Engineer: What are the two starting sequences?

Analyst: The target is a prophage regulatory protein from an unclassified Nitrosomonas, possibly just one domain of it: MSLSTAVTPQHHQHTQPSERLLTIAEVAASVGFKSSSIYLKIQQGTFPKPLKIGTASRWRESEVQAWIKKQIQGGA
The binder is a nanobody, numbered sequentially along the chain shown rather than by an antibody scheme: QVQLVESGGGLVQAGGSLRLSCTASGRDFRIIFAAWFRQAPGKERDRVSAIDWVYNITWYHDSVKGRFTISRDNAKNTVYLQMNSLKPEDTAVYYCAALAKPPGSDADAQKYWGQGTQVTVSS

Predicted starting complex, target first:
């Protein structure tokens, strides 16, 4: 499910309107860590903090992708 | 567990091309990341390229950018390295590595290595 806050007011312009929000299960599947490891990384400041939507925690897919890119690029 | 098998190595003249393949096999696993490493005689093993299994985010060592392309086929559990414009400096044993875990499990992924395939580039 994608959510978007893009604000381009013209009919003839296209924005990338959707930002998919990920559950903890989807994040864990994408990065290969268990949930407790992900929360530890958040506490340590080394993984993106979730958005709170009601009582649910969700992650912006773009932020998870950026984190993956940094991990891949940080290897020798 | 998971076994990785490389293929596609061989002898090629400088300027030539090779395509390496690495196929993962085993029971109840899902790949998270895959990478190619290489080790020349007397040198440390170096990371050449990497790819994630979900978003197709890639990385290349500067020495191979523009010449090598990593790709994957999720249905075949296979990662590829297309190597173009090969140089004698690319001569090495190339190793496939992968991080993998059982699907749906709440566990950290584990790292697996292939046995390597020799690439020799003659001048």
């Amino acid at each position: 499910m994608s959510l978007s806050t893009a604000v381009t007011p013209q009919h003839h312009q296209h924005t990338q309107p959707s930002e998919r929000l990920l559950t903890i299960a989807e994040v864990a599947a994408s990065v290969g860590f268990k949930s407790s490891s992900i929360y530890l990384k958040i506490q340590q400041g080394t993984f993106p903090k979730p958005l709170k939507i009601g009582t649910a925690s969700r992650w912006r897919e773009s932020e998870v992708q950026a984190w993956i890119k940094k991990q891949i690029q940080g290897g020798a | 567990q998971v076994q990785l098998v490389e293929s596609g190595g061989g002898l090629v003249q400088a300027g030539g091309s090779l395509r390496l393949s690495c196929t993962a096999s085993g029971r109840d696993f899902r790949i998270i990341f895959a990478a190619w490493f290489r080790q020349a005689p007397g040198k440390e093993r170096d990371r050449v390229s990497a790819i994630d299994w979900v978003y197709n985010i890639t990385w290349y060592h500067d020495s191979v950018k523009g010449r090598f392309t990593i790709s994957r086929d999720n249905a075949k559990n296979t990662v590829y390295l297309q190597m173009n414009s090969l140089k004698p400096e690319d001569t090495a044993v190339y190793y496939c590595a992968a991080l993998a875990k059982p699907p749906g499990s709440d566990a950290d992924a584990q790292k697996y290595w292939g046995q390597g395939t020799q690439v020799t580039v003659s001048s």

Engineer: Where does the binder sit?

Analyst: Everything here, structures and outcomes alike, is computed; no assay stands behind it. In the model, CDR1 and CDR3 meet target residues Ala28 to Ser37, a helix end running into a loop. The binder's Ile32 lies on Val31 and Gly32, Asp106 and Asp108 sit around Lys34, and Ala109 pairs backbone to backbone with Gly32. CDR2 crosses the helix from Glu61 to Gly74: Tyr55 covers Glu61, Gln65 and Ile68, while Ile57 and Trp59 reach Ile72. Framework Arg47 bonds to the backbone of Ile72 and Gly75.

Engineer: Start with CDR2. Help me understand the effect of Tyr55 to Phe on how well the binder recognises the target.

Analyst: Recognition is predicted to look essentially the same, so the start remains the running best. Tyr55 packs on Glu61, Gln65 and Ile68 and hydrogen-bonds to Glu61. Phe55 loses that bond but keeps the packing and adds Ser30. The aromatic ring probably matters more here than the hydroxyl.

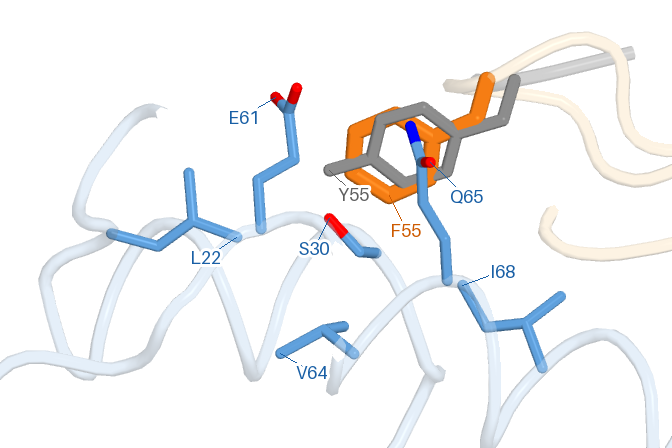
Close-up of Tyr55 to Phe, with the old side chain in gray, the new one in orange and target residues, including Glu61, Gln65 and Ile68, in blue. Dashes in these pictures mark polar contacts in a single prediction; a bond that most other predictions lack is treated as absent in the text.

Engineer: Would Tyr55 to Ser tighten or loosen the grip on the target?

Analyst: Loosen it, by a wide margin in the predictions, and the edit is dropped. The model no longer settles on a trustworthy placement, so there are no new contacts to read. Serine is small and has no ring, so it probably cannot cover Gln65 and Ile68 as tyrosine does.

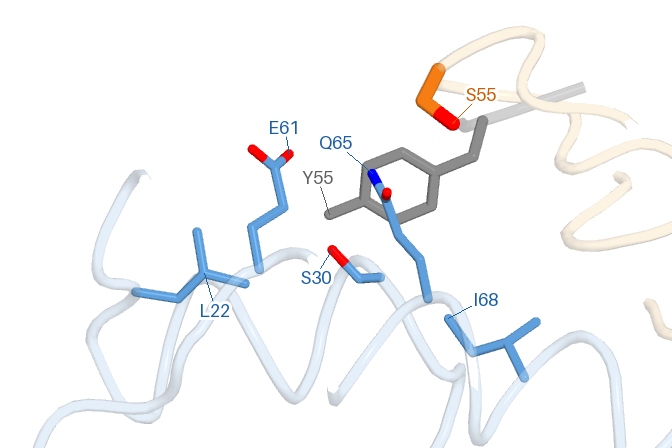
Close-up of Tyr55 to Ser, with target residues Ser30, Glu61, Gln65 and Ile68 among those drawn.

Engineer: Now CDR3. If the running best acquires Gln110 to Pro, which direction would binding move?

Analyst: Sharply downward, according to the predictions, so Gln110 stays. Its side chain has no steady contact with the target, and the variant gives no reliable pose. Proline restricts the backbone, and the likely harm is to the loop's shape, right beside Ala109 and its backbone bond to Gly32.

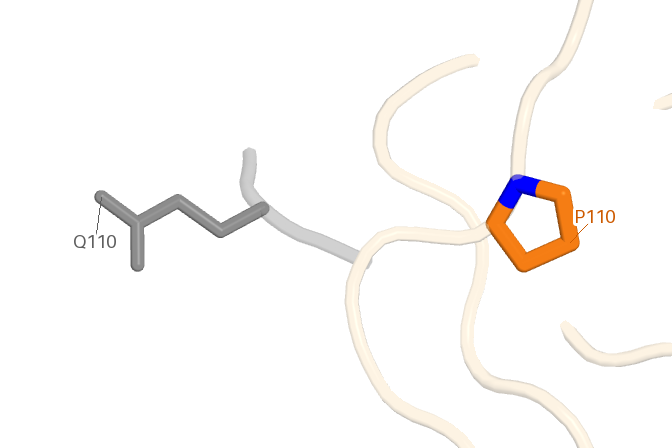
Close-up of Gln110 to Pro, laid onto the earlier design's pose, with no target residue close enough to be drawn.

Engineer: Back at position 55, if Tyr55 to Arg were made, would binding suffer?

Analyst: Yes, the model expects it to suffer badly, and tyrosine is kept. Arginine's positive charge might seem suited to Glu61, yet the predicted complex loses its definition. Charge attraction apparently cannot replace an aromatic ring lying over Gln65 and Ile68.

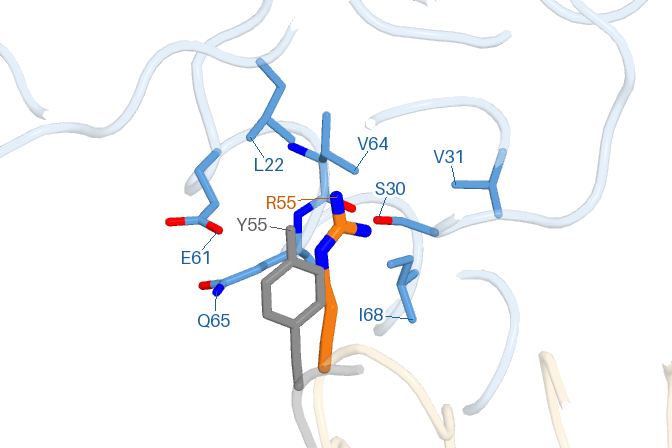
Close-up of Tyr55 to Arg, laid onto the earlier design's pose, with target residues Glu61, Gln65 and Ile68 among those drawn.

Engineer: What does Ala109 to Phe do to recognition?

Analyst: Recognition suffers severely in the predictions, and the edit is rejected. Ala109 packs closely on Gly32 and shares a backbone-to-backbone hydrogen bond with it. With phenylalanine, no dependable interface emerges. The likeliest reason is size: a bulky ring where the chains run this close would crowd them.

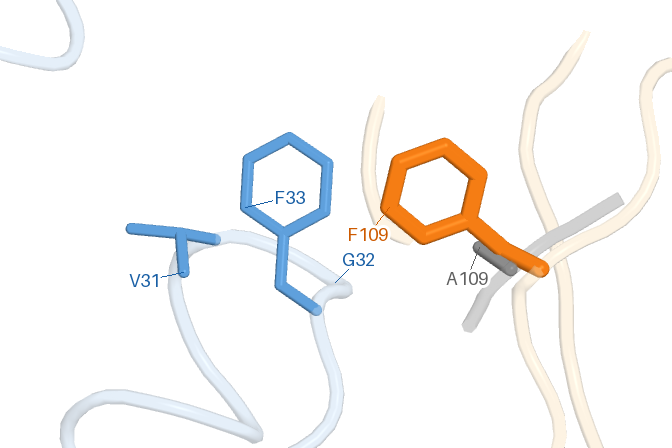
Close-up of Ala109 to Phe, laid onto the earlier design's pose, with target residues Val31, Gly32 and Phe33 drawn.

Engineer: Would Leu99 to Arg, also in CDR3, tighten or loosen the grip?

Analyst: Tighten it, the model predicts, and Arg99 joins the running best. The contacts don't say why: neither leucine nor arginine shows a steady contact with the target here.

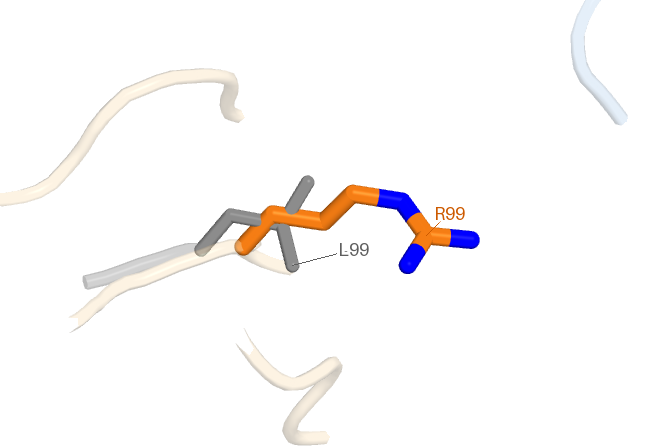
Close-up of Leu99 to Arg, with no target residue close enough to be drawn.

Engineer: With Arg99 in place, suppose the running best acquires Tyr55 to Phe again. Which way would binding move?

Analyst: Probably nowhere; the prediction is flat again, and Tyr55 stays. Phe55 gives up the bond to Glu61, keeps its packing and adds Ser30, while the binder's Ala50 now packs on Ile72. As before, the ring seems to do most of the work.

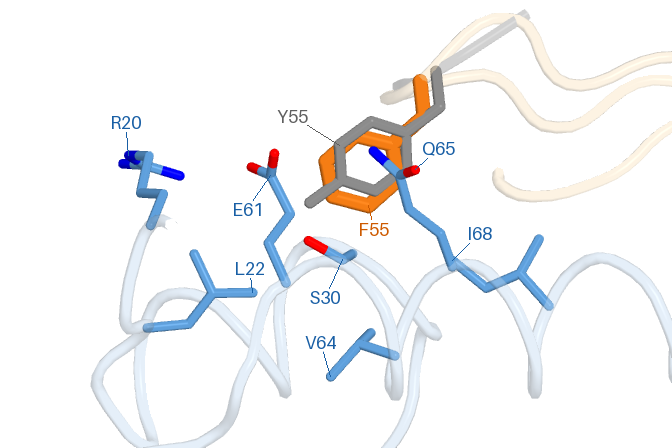
Close-up of Tyr55 to Phe in the Arg99 background, with target residues Ser30, Glu61, Gln65 and Ile68 among those drawn.

Engineer: If Val54 to Leu, Thr58 to Ile and Asp108 to Val were made together, would binding suffer?

Analyst: Yes, very heavily by the model's estimate, and none of the three is kept. Val54 only grazes Ala29 and Ser30, and Thr58 only grazes Ile72. Asp108 does more: it packs on Phe33 and Lys34 and hydrogen-bonds to Ser37 and the backbone of Lys34. Valine can't form those side-chain bonds, which makes it a suspect, but this step can't separate the three.

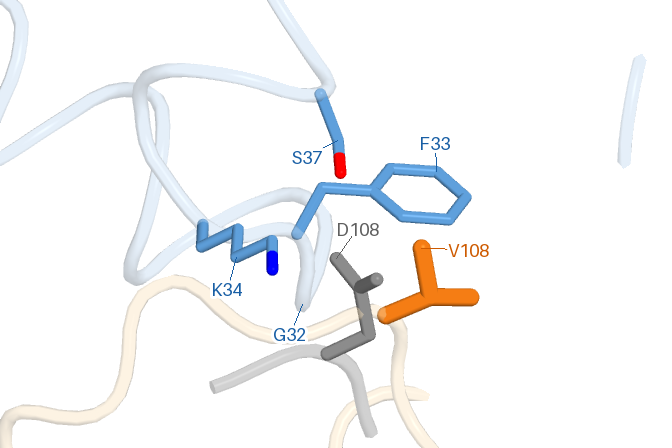
Close-up of Asp108 to Val, laid onto the earlier design's pose, with target residues Gly32, Phe33, Lys34 and Ser37 drawn.

Engineer: How does Ala107 to Tyr affect recognition?

Analyst: Recognition is expected to be essentially unchanged, so alanine stays. Both residues touch Gly32, Phe33 and Lys34 only lightly, so the larger side chain seems to find little extra to hold. Elsewhere, Ala50 and Asp52 gain packing on Ile72 while Ile57 loses it.

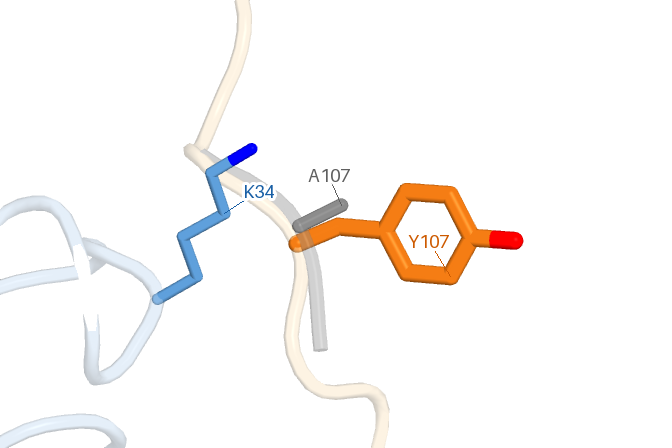
Close-up of Ala107 to Tyr, with target residue Lys34 drawn.

Engineer: Take position 108 alone. Would Asp108 to Leu tighten or loosen the grip?

Analyst: Loosen it, again by a large predicted margin, and aspartate is retained. Leu108 still packs on Phe33 and Lys34, but the hydrogen bonds to Ser37 and the Lys34 backbone are gone. Since the packing survives, the loss likely comes from the missing polar, charged group.

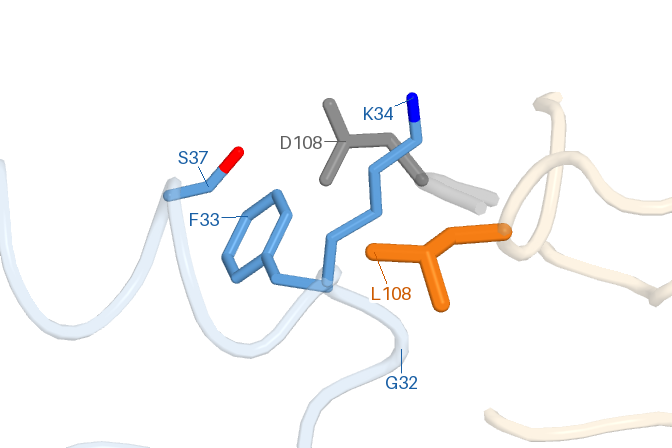
Close-up of Asp108 to Leu, with target residues Gly32, Phe33, Lys34 and Ser37 drawn.

Engineer: In a hypothetical where the running best acquires Val54 to Pro, which direction would binding move?

Analyst: Downward, the predictions say, so valine stays. The contacts don't explain it. Pro54 packs on Ser30 more firmly than Val54 did, Tyr55 gains a bond to Ser30, and Arg99 now reaches Phe33 and the backbone of Val31. Proline's rigidity may cost the CDR2 loop something that a contact list doesn't show.

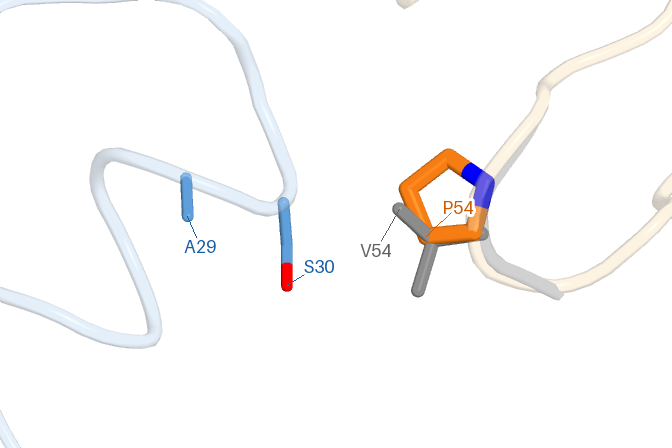
Close-up of Val54 to Pro, with target residues Ala29 and Ser30 drawn.

Engineer: If Thr58 to Ile were made by itself, would binding suffer?

Analyst: No, it is predicted to hold steady, and threonine remains. Either side chain only brushes Ile72, though Ala50 gains packing there. Position 58 looks too peripheral for the swap to matter much, so this edit alone probably didn't sink the earlier triple.

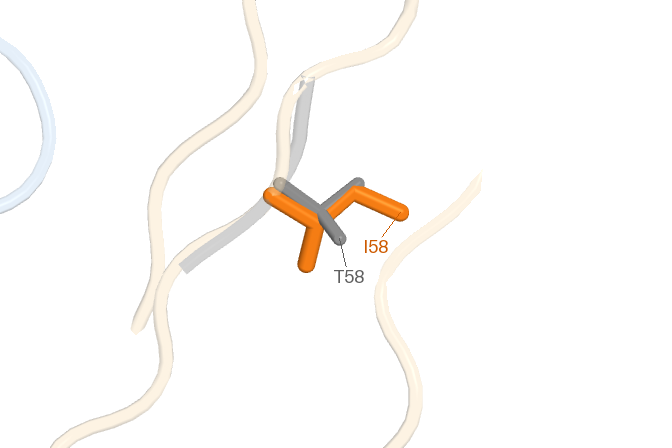
Close-up of Thr58 to Ile, with no target residue close enough to be drawn.

Engineer: What about Asp52 to Ser, Lys101 to Met and Pro103 to Leu, made together?

Analyst: Recognition improves in the predictions, and all three enter the running best. Asp52 packed on Ile68, whereas Ser52 only skims Ile68 and Ile72. Lys101 had light contacts; Met101 packs on Gly32 and Phe33, a plausible gain for a greasier side chain. Position 103 has no steady contact either way. Arg30 picks up Ala29, and Ile72 passes from Ile57 to Ala50. The credit belongs to the set, as no step isolates its members.

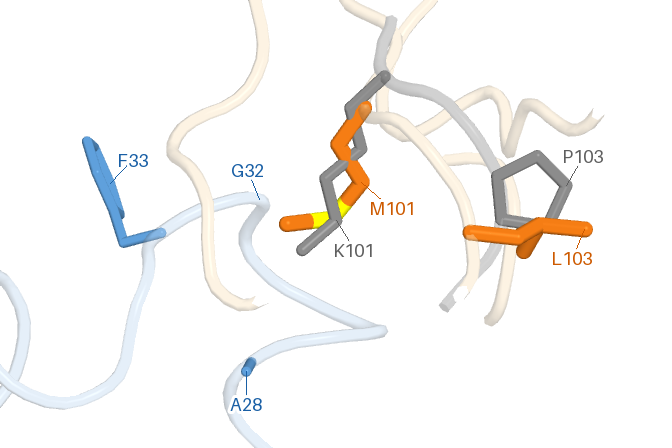
Close-up of Lys101 to Met and Pro103 to Leu, with target residues Ala28, Gly32 and Phe33 drawn.

Engineer: In CDR1, would Ile32 to Leu tighten or loosen the grip?

Analyst: Loosen it, the model suggests, and isoleucine stays. Ile32 packs on Val31 and Gly32; Leu32 shifts to Ala29, Ser30 and Gly32. The two are equally greasy and similar in size, so the difference is probably one of shape.

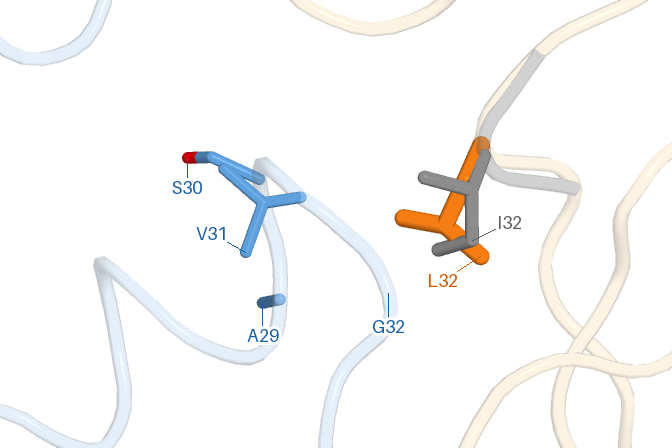
Close-up of Ile32 to Leu, with target residues Ala29, Ser30, Val31 and Gly32 drawn.

Engineer: The background has changed since Asp108 to Leu was last tried. Which way would it move binding now?

Analyst: Downward once more in the predictions, though less drastically than before, and Asp108 is kept. Leu108 merely grazes Phe33 and Ser37, both side-chain hydrogen bonds vanish, and so does Ala109's backbone bond to Gly32. A greasy side chain again appears to be a poor substitute for aspartate.

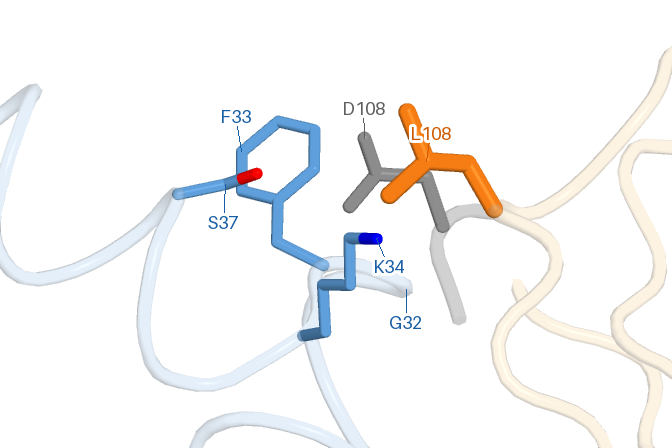
Close-up of Asp108 to Leu in the updated background, with target residues Gly32, Phe33, Lys34 and Ser37 drawn.

Engineer: And if Tyr55 to Phe were made in this background, would binding suffer?

Analyst: No, it should hold steady, and tyrosine stays by default. The packing on Ser30, Glu61, Gln65 and Ile68 is identical; only the bond to Glu61 goes. That fits the idea that the ring carries this position.

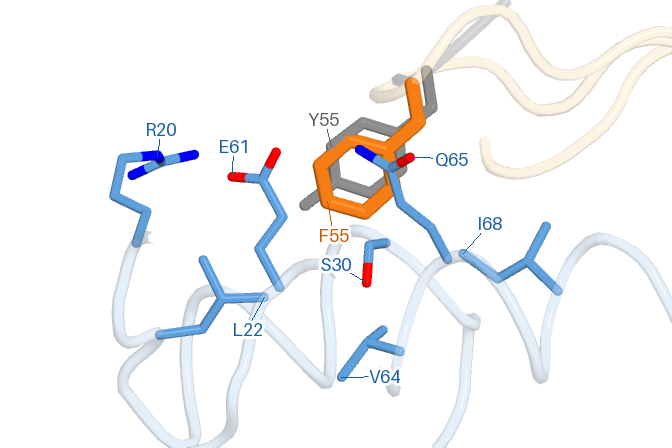
Close-up of Tyr55 to Phe in the updated background, with target residues Ser30, Glu61, Gln65 and Ile68 among those drawn.

Engineer: What would Phe33 to Thr, in CDR1, do to recognition?

Analyst: It is predicted to leave recognition about where it was, so phenylalanine stays. Phe33 packs on Ile68, and Thr33 has no steady contact. Meanwhile Arg99 gains hydrogen bonds to the backbone of Val31 and Gly32, which may offset the loss.

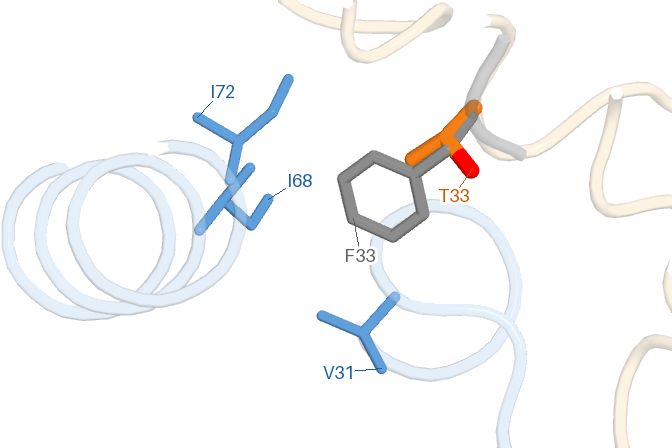
Close-up of Phe33 to Thr, with target residues Val31, Ile68 and Ile72 drawn.

Engineer: Would Ile32 to Ala tighten or loosen the grip?

Analyst: Tighten it, by the model's reckoning, and Ala32 enters the running best. Ala32 only lightly touches Ala29 to Gly32, while Phe33 gains Val31 and Arg99 gains Ala76. A smaller side chain may relieve crowding here. Phe33 also gained Val31 with Leu32, which did worse, so that contact alone can't be the reason.

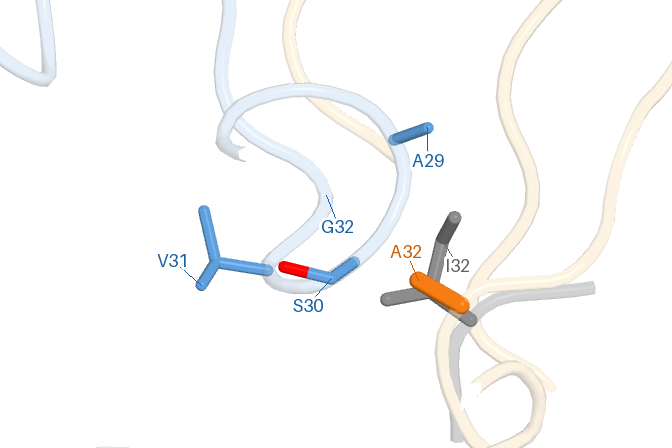
Close-up of Ile32 to Ala, with target residues Ala29, Ser30, Val31 and Gly32 drawn.

Engineer: That was the last edit. Where does the design end up?

Analyst: The overall best is the running best with Ala32, and it is predicted to bind far better than the start. It carries Ala32, Ser52, Arg99, Met101 and Leu103: QVQLVESGGGLVQAGGSLRLSCTASGRDFRIAFAAWFRQAPGKERDRVSAISWVYNITWYHDSVKGRFTISRDNAKNTVYLQMNSLKPEDTAVYYCAARAMPLGSDADAQKYWGQGTQVTVSS

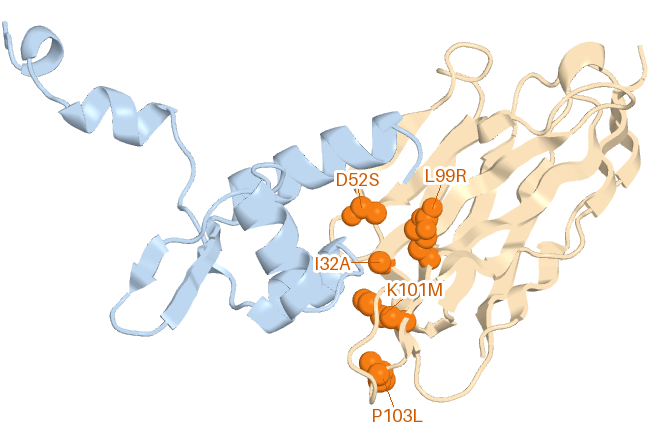
The whole final complex, with the target in pale blue, the binder in pale orange and the side chains that differ from the start as orange spheres.

Engineer: So what does this target want from a binder?

Analyst: The predictions favor an aromatic residue at 55, over Glu61, Gln65 and Ile68. Tyrosine and phenylalanine are interchangeable there, while serine and arginine fail. They favor aspartate at 108, bonding to Ser37 and the Lys34 backbone; leucine lost out twice. Keep 109 small against Gly32, and keep proline out of 110 and 54.

At 32, alanine beats isoleucine, and leucine is worse. Arginine is favored at 99, for reasons the contacts left unclear when it was introduced, though it packs on Ala76 in the final model. Ser52, Met101 and Leu103 are supported only as a group. Positions 58 and 107 tolerated the one change each received, as did 33, at least before Ala32 arrived. Arg47, Ile57 and Trp59 hold contacts around the Gln65 to Gly75 stretch in the final model, but they were never varied, so their importance is untested even in the predictions.